# Reading a nanobody interface on single-stranded DNA-binding protein

Target, single-stranded DNA-binding protein from Gammaproteobacteria: MIVTTVIGNLGADCRTNNVSGTAVCNFAVAGKSGFGDREQTLWFDCALWGKQAESKLVDYLKKGQLVAVSGELGEREHEGKVYKTLRVEKIRLCGGQTEAKPVQQAKQQAASQQAPSSDFEDDMDIPF

Starting nanobody: QVQLVESGGGSVQPGGSLRLSCVVSGYTISSYYMGWFRQVPGKGLEWVSGILSFNGETYYADSVKGRFTISQDNAKNTVYLQMNSLKPEDTAMYYCAAVDPFGADYDYKYYWGKGTQVTVSS

Here is the predicted structure of the unmutated complex.
């Protein structure tokens, strides 16, 4: 058993599904490892299953969101490439954010009532 | 390689009880969603129950809720299905499955056992 904690940003909005009666949420997190000239960005393919994947937490798992995720580290090979997996046991949103409003409400935005959300700047790279 | 071996099937009268076991080798069950499925001859595969082995959350199909109980023993790497108040409609081949938590485009990988027959007859 290898447990890993990653603090990093989502590379895209999470992907939700229902698998055999159970909710699942998949997302990739970019974490920085090392210092100075040895600093590198490592990607972790995360899976969050169960009640947390049904919760309002998922509404905040959008591209650029900073999270702390902890879980069981693994690997998968696909088409000759090996990538890191993380079965999430614990997750925390990092940084201040107002409650997300689900986009499935088709009502127009009330501009004066919208609280700002955290997002990336104009740069598409994951900030550290 | 993941291997799943079911046991505990058999014949029982209506109202009776059986306990199915699924012993897993090649992986630790705490890394998977573990499920029970059944197939009645001439029908499609029906999901029965599931457990998230890493946190103990349990899930049941409406047709078995209140009668069946899924549980685990992580030390034995085993998942159980306690089936109480059995009905003739519960007669089926019962399969244990492990579902890989990581999927691409809704393509979650399943690992299946060979099944164990449960027969409920008066």
């Amino acid at each position: 058993m290898i447990v890993t904690t990653v603090i990093g940003n989502l590379g895209a909005d999470c992907r939700t599904n229902n698998v055999s009666g159970t909710a699942v949420c998949n997302f990739a997190v970019a974490g920085k490892s090392g210092f100075g000239d040895r600093e590198q960005t490592l990607w972790f393919d995360c899976a969050l299953w169960g009640k947390q994947a049904e919760s309002k937490l998922v509404d905040y798992l959008k591209k650029g969101q900073l999270v702390a995720v902890s879980g069981e580290l693994g690997e998968r090979e696909h088409e000759g490439k090996v990538y890191k997996t993380l079965r999430v046991e614990k997750i925390r949103l990092c940084g201040g954010q107002t409650e997300a409003k689900p986009v499935q409400q088709a009502k127009q935005q009330a501009a004066s009532q919208q609280a700002p959300s955290s997002d990336f700047e104009d740069d598409m790279d994951i900030p550290f | 390689q993941v291997q799943l071996v079911e046991s505990g099937g058999g014949s029982v009268q209506p109202g009776g009880s059986l306990r199915l076991s699924c012993v897993v080798s090649g992986y630790t069950i705490s890394s998977y969603y573990m499920g029970w499925f059944r197939q009645v001859p001439g029908k499609g595969l029906e999901w029965v129950s599931g457990i998230l082995s890493f946190n103990g959350e349990t899930y049941y199909a409406d047709s078995v809720k209140g009668r069946f109980t899924i549980s685990q023993d992580n030390a034995k790497n085993t998942v159980y299905l306690q089936m109480n108040s059995l009905k003739p409609e519960d007669t089926a081949m019962y399969y244990c499955a492990a579902v890989d938590p990581f999927g691409a485009d809704y393509d979650y990988k399943y690992y299946w056992g060979k099944g164990t027959q449960v027969t409920v007859s008066s």

The site lies mostly on the target's strands, including Val19, Asn26, Trp49, Glu72 and Arg87, and takes in the loop at Ser20. Numbering is sequential along each chain. All structures and binding effects here are computed and would need experimental confirmation.

Each candidate edits the binder and is compared with the incumbent, the best design so far.

## CDR1 and CDR3 contacts

Problem: Binder Ser31 hydrogen-bonds to target Glu72. If the incumbent acquires Ser31→Lys, which way does predicted binding move?

Solution: Probably nowhere, and the incumbent stays. Lysine only grazes target Arg87, and binder Asp100 loses its salt bridge to target Arg76. Neither that bridge nor the serine's bond appears essential.

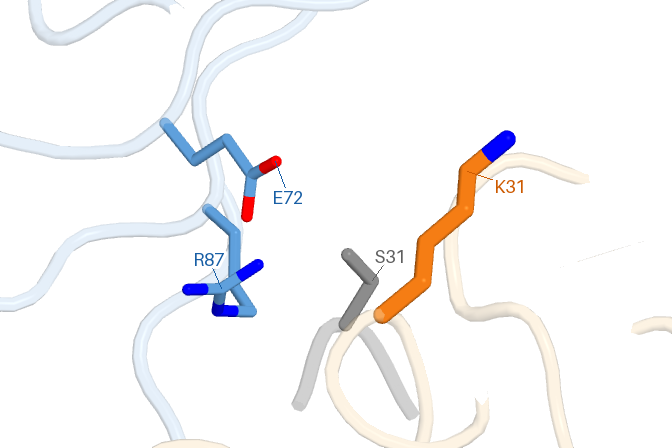
Ser31→Lys with target Glu72 and Arg87; in close-ups, old side chains are gray, new ones orange and target residues blue. These views use one predicted model apiece and draw its polar contacts as dashes; the description keeps to bonds found in a majority of the models.

Problem: Binder Tyr106 brushes target Arg15 and Asn17, while Tyr108 rests on target Asn17, Val19 and Val24 and hydrogen-bonds to Asn26. How does predicted binding shift, if at all, with Tyr106→Gly/Tyr108→Asp?

Solution: It shifts sharply downward, and no reliable binding arrangement emerges. Stripping aromatic cover from the valines may be costly, but the two edits cannot be separated.

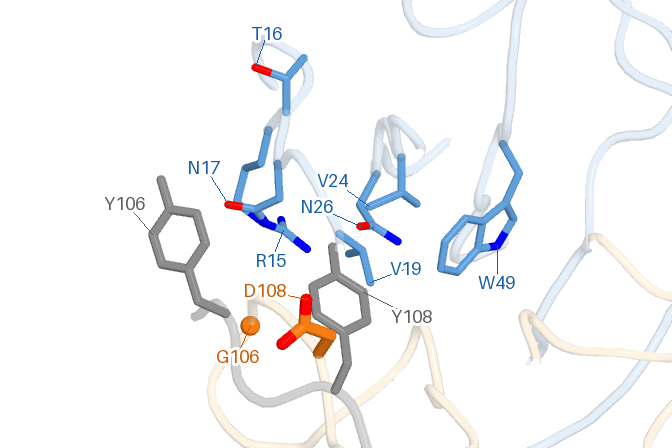
Tyr106→Gly/Tyr108→Asp with target Arg15, Asn17, Val19, Val24 and Asn26.

Problem: Binder Pro101 lies against target Ala47 and Trp49. Is Pro101→Thr predicted to give a stronger binder, a weaker binder or no change?

Solution: A much stronger binder, and the new incumbent. Thr101 keeps the Trp49 contact, adds a backbone hydrogen bond to it and bonds to target Arg87. Neighboring binder Phe102 shifts onto target Glu72 and Gly74. Threonine supplies a backbone NH and a hydroxyl that proline lacks, which probably helps.

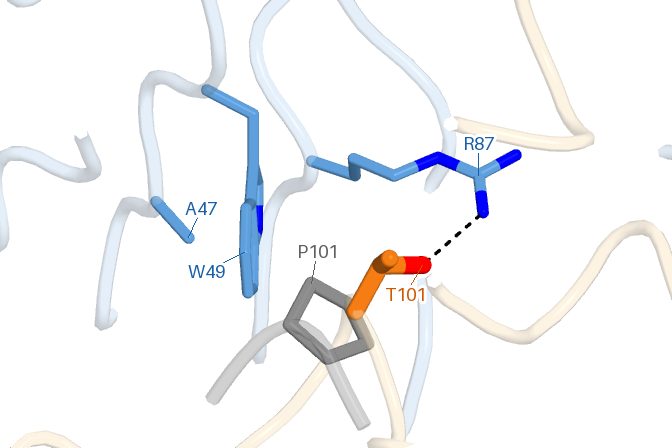
Pro101→Thr with target Ala47, Trp49 and Arg87.

Problem: Binder Tyr108 now covers target Val19, Val24 and Trp49 and still bonds to Asn26. Does predicted binding survive Tyr108→Glu intact?

Solution: No, it weakens greatly, and the binder's placement becomes uncertain. This single edit isolates position 108: a carboxylate is likely a poor substitute for a ring on this largely nonpolar patch.

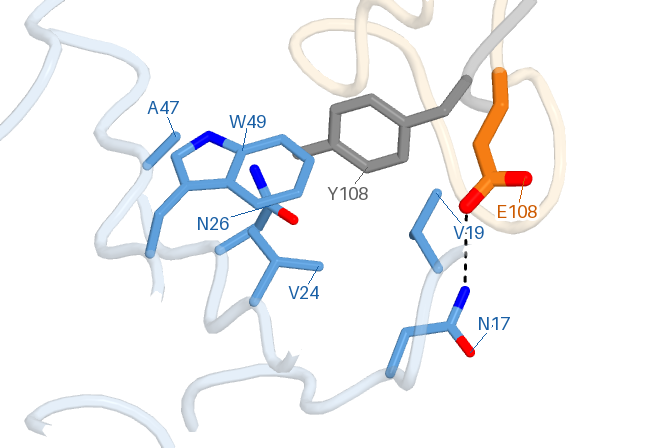
Tyr108→Glu with target Val19, Val24, Asn26 and Trp49.

Problem: Binder Tyr108 holds that same patch, and Tyr110 hydrogen-bonds to target Ser20. Any predicted binding penalty from Tyr108→Asn/Tyr110→Asp?

Solution: Yes, a penalty. Neither new residue keeps a stable hold on the target, and binder Thr101 loses its bond to target Arg87. Both side chains may be too short to reach, though their shares of the loss are unknown.

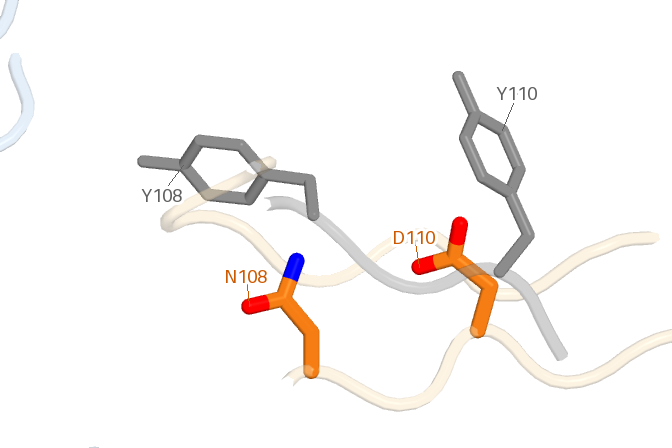
Tyr108→Asn/Tyr110→Asp, with the old binder overlaid on the new pose.

Problem: Binder Thr101 lies against target Trp49 and bonds to both it and Arg87. Is the Thr101→Asp variant predicted to be the better binder?

Solution: No, it is predicted to be far worse, with no dependable docked position. Although Arg87 offers an opposite charge, shedding water from a carboxylate beside Trp49 plausibly costs too much.

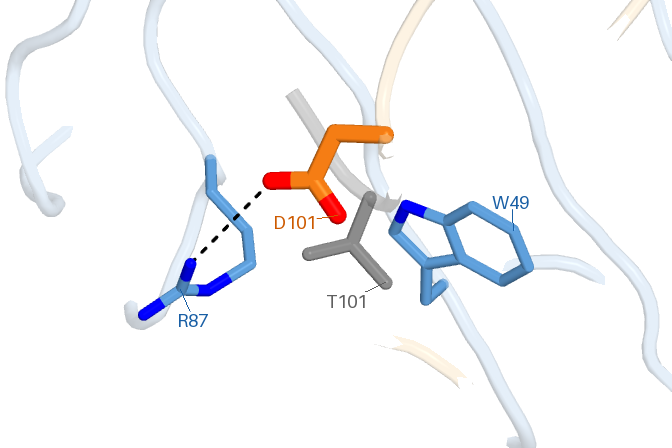
Thr101→Asp with target Trp49 and Arg87.

## CDR2 and the middle of CDR3

Problem: Binder Phe54 rests on target Trp49 and Arg87. Suppose the incumbent acquires Phe54→Glu: where does predicted binding go?

Solution: Steeply downward, most likely. Glu54 forms a salt bridge with Arg87 but leaves Trp49 and sits near the like charge of target Glu89. Repulsion and lost aromatic packing probably outweigh the bridge.

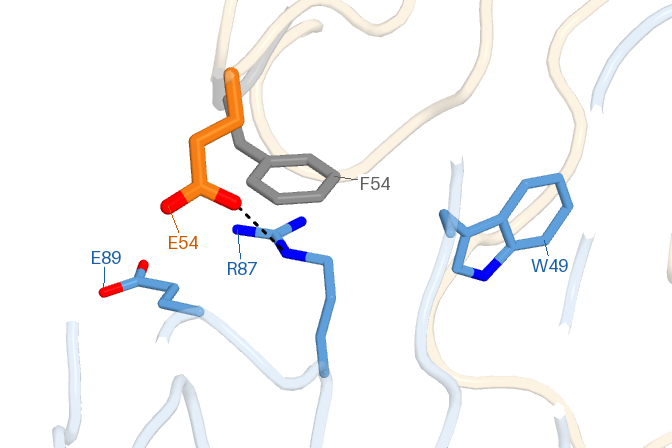
Phe54→Glu with target Trp49, Arg87 and Glu89.

Problem: Binder Ala104 only skims target Asn26 and Arg76. Can you tell how predicted binding shifts with Ala104→Leu?

Solution: It shifts far downward. Leucine reaches target His78 and Tyr83, but binder Thr101 loses its bonds to target Trp49 and Arg87. Accommodating this side chain seems to displace the loop.

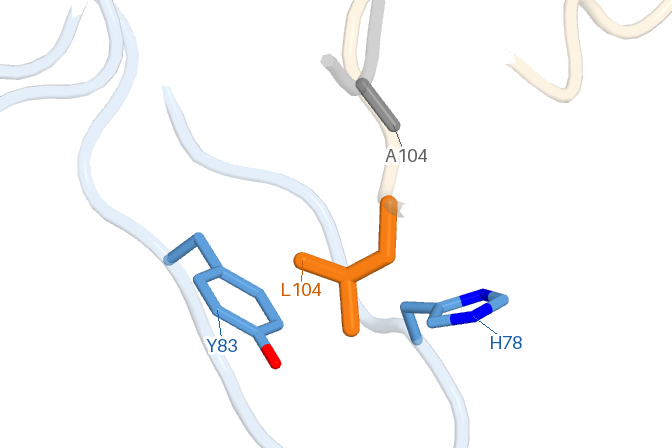
Ala104→Leu with target His78 and Tyr83, the old binder overlaid on the new pose.

Problem: Binder Phe102 sits against target Glu72, Gly74 and Arg87. Sort Phe102→Trp by predicted binding: stronger, weaker or unchanged?

Solution: Weaker. Tryptophan keeps those partners and adds a backbone hydrogen bond to target Arg76, so the contacts do not explain the loss. The larger ring may fit less comfortably.

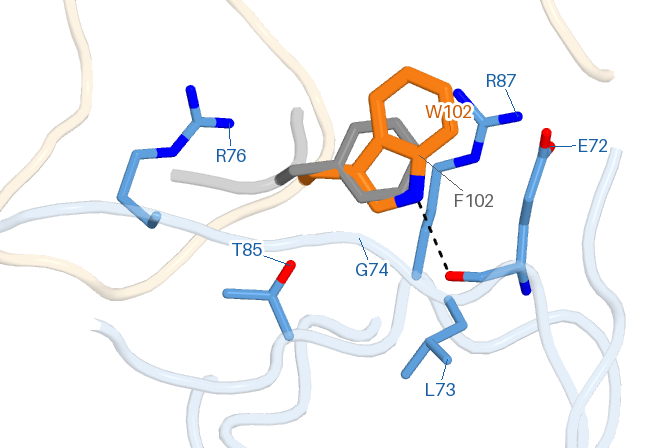
Phe102→Trp with target Glu72, Gly74, Arg76 and Arg87.

Problem: Binder Tyr59 leans on target Thr22. Does predicted binding come through Tyr59→Gln intact?

Solution: No, it weakens greatly. Glutamine hydrogen-bonds to target Gly21 and Thr22, while binder Tyr33 loses its bond to Thr22. The new bonds may merely replace bonds to water, without making up for the ring.

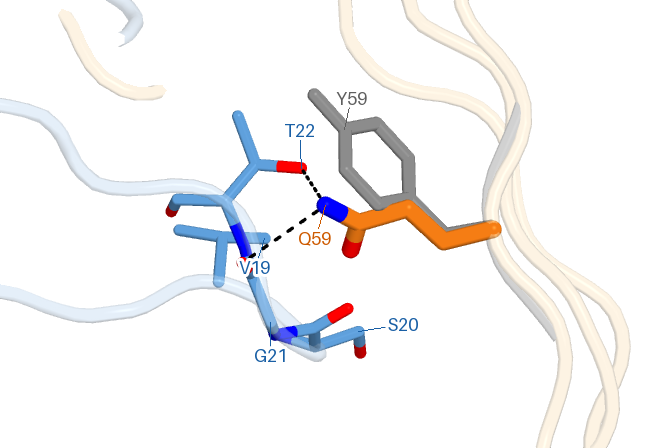
Tyr59→Gln with target Gly21 and Thr22, the old binder overlaid on the new pose.

Problem: The incumbent's Phe102 still contacts target Glu72, Gly74 and Arg87. Any predicted penalty from Phe102→His?

Solution: None; it is a bonus, and this candidate becomes the incumbent. His102 hydrogen-bonds to target Glu72 and Thr85 while staying against Arg87. A compact, polar ring appears to suit these surroundings better than phenylalanine or tryptophan. Binder Thr101 now touches Arg87 without bonding to it, so that bond looks dispensable.

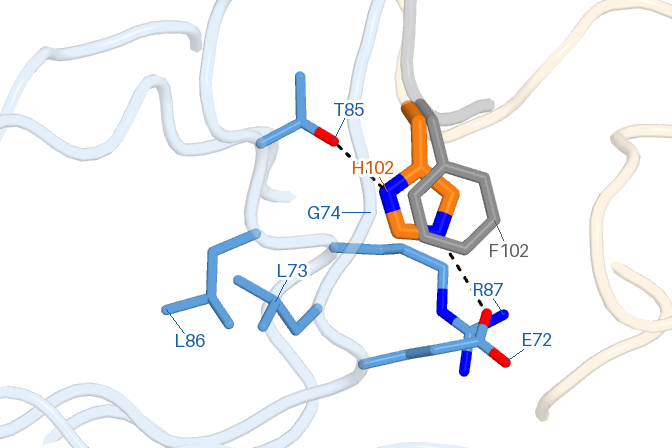
Phe102→His with target Glu72, Thr85 and Arg87.

Problem: Binder Leu52 contacts target Thr22 and Trp49, while Asp105 touches target Asn26 and forms a salt bridge with Arg15. Is Leu52→Glu/Asp105→Asn predicted to bind better?

Solution: No, it is predicted to be worse. Glu52 makes only glancing contact, and Asn105 trades the bridge for contacts with target Asp45, Tyr83 and Ser117. Lost nonpolar packing, lost charge pairing or both could be responsible.

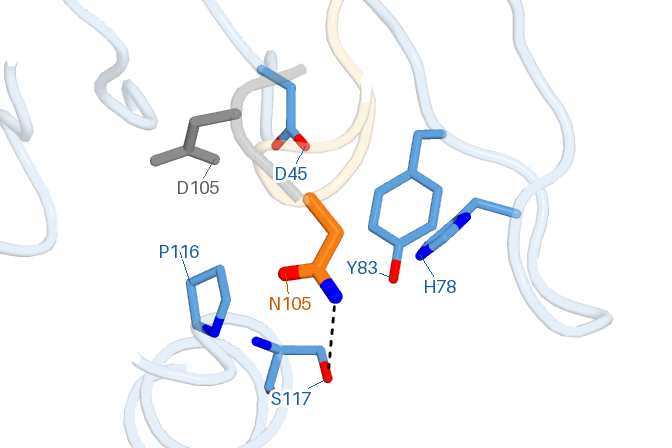
The Asp105→Asn edit with target Asp45, Tyr83 and Ser117, the old binder overlaid on the new pose.

## CDR1 and the CDR3 loop along the strands

Problem: Binder Tyr32 has no lasting target contact. If the incumbent acquires Tyr32→Phe, which direction does predicted binding take?

Solution: Upward, most likely, making this the incumbent. Phe32 also stays off the target, while binder Tyr59 replaces Tyr33 in bonding to target Thr22. The contacts do not explain the gain; an indirect effect on loop shape is possible.

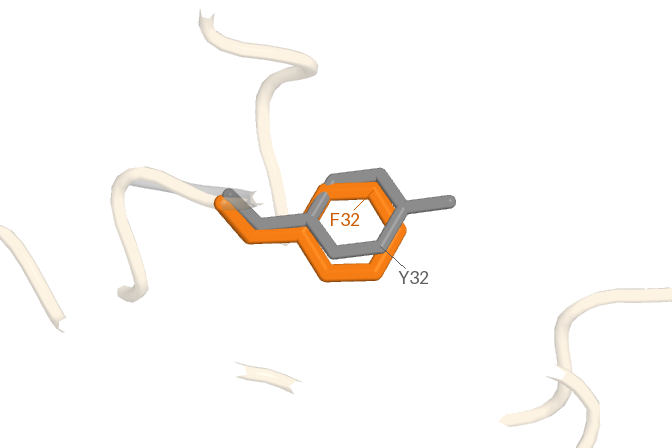
Close-up of Tyr32→Phe in the binder.

Problem: Binder Ala104 lightly touches target Asn26 and Arg76. What shift in predicted binding, if any, comes with Ala104→Ile?

Solution: It hardly shifts, and the incumbent stays. Isoleucine settles against target Asp45 and His78, with gains and losses elsewhere that may cancel. Unlike leucine, it leaves binder Thr101's backbone bond in place, perhaps because it branches differently, although the incumbent has also changed since then.

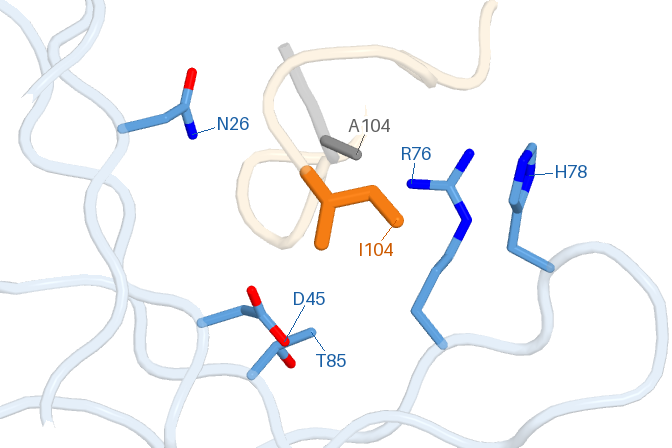
Ala104→Ile with target Asn26, Asp45, Arg76 and His78.

Problem: Binder Gly103 bonds through its backbone to target Asn26, and Ala104 grazes target Asn26 and Arg76. Where does Gly103→Ser/Ala104→Ile belong in the predictions: stronger, weaker or no change?

Solution: Stronger, and both edits enter the incumbent. Ser103 keeps the backbone bond and adds a side-chain bond to Asn26, while Ile104 contacts target Asp45, His78 and Tyr83. Since isoleucine alone is neutral, serine seems to make the difference, possibly by steadying the loop. Whether it helps without isoleucine is untested.

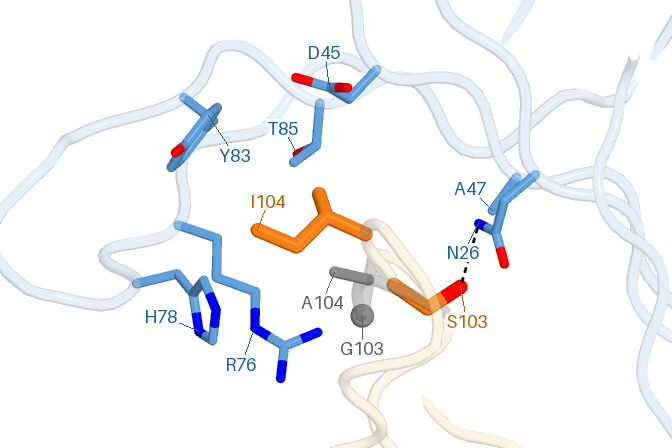
Gly103→Ser/Ala104→Ile with target Asn26, Asp45, His78 and Tyr83.

Problem: Binder Val99 just brushes target Val19 and Trp49. Does predicted binding survive Val99→Asp intact?

Solution: No, it weakens greatly. Aspartate finds no consistent partner, and binder Ile104 comes away from target His78 and Tyr83. A charge in this nonpolar spot probably unsettles CDR3.

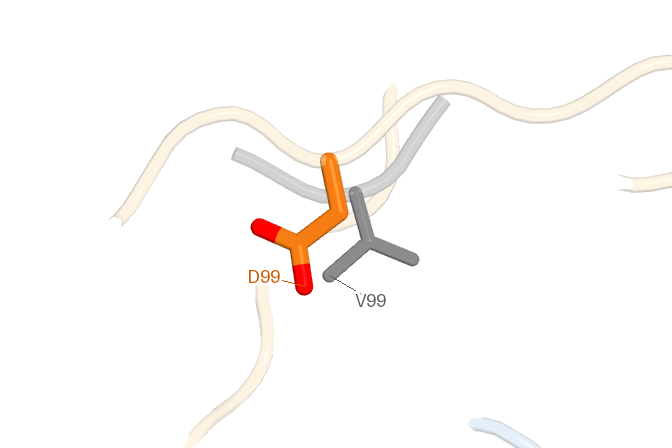
Val99→Asp, with the old binder overlaid on the new pose.

## The whole interface

The best design carries Tyr32→Phe/Pro101→Thr/Phe102→His/Gly103→Ser/Ala104→Ile. It is predicted to bind far better than the starting nanobody, with a confidently modelled interface.

Final sequence: QVQLVESGGGSVQPGGSLRLSCVVSGYTISSFYMGWFRQVPGKGLEWVSGILSFNGETYYADSVKGRFTISQDNAKNTVYLQMNSLKPEDTAMYYCAAVDTHSIDYDYKYYWGKGTQVTVSS

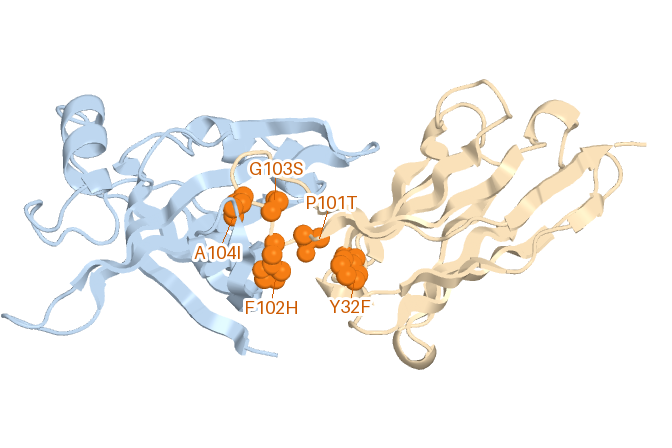
The final complex, with the target pale blue, the binder pale orange and side chains that differ from the start as orange spheres.

## What this target wants

The predictions favor a CDR3 that matches the target's strands residue by residue. On the binder, that means threonine at 101 against target Trp49, a compact polar ring at 102 bonding to target Glu72 and Thr85, and serine at 103 bonding to target Asn26, paired with isoleucine at 104.

They also favor keeping binder Tyr108 over the target's valines, Phe54 against target Arg87, Tyr59 on target Thr22 and a nonpolar residue at 99. Phenylalanine at binder position 32 appears to help indirectly. Binder Leu52, Asp105, Tyr106 and Tyr110 are sensible to retain, though each is tested only in a paired edit.

The modelled results argue against acidic side chains at binder positions 54, 99, 101 and 108, and against glutamine at 59, tryptophan at 102 and leucine at 104. A new hydrogen bond or salt bridge is a poor bargain here when it costs aromatic packing.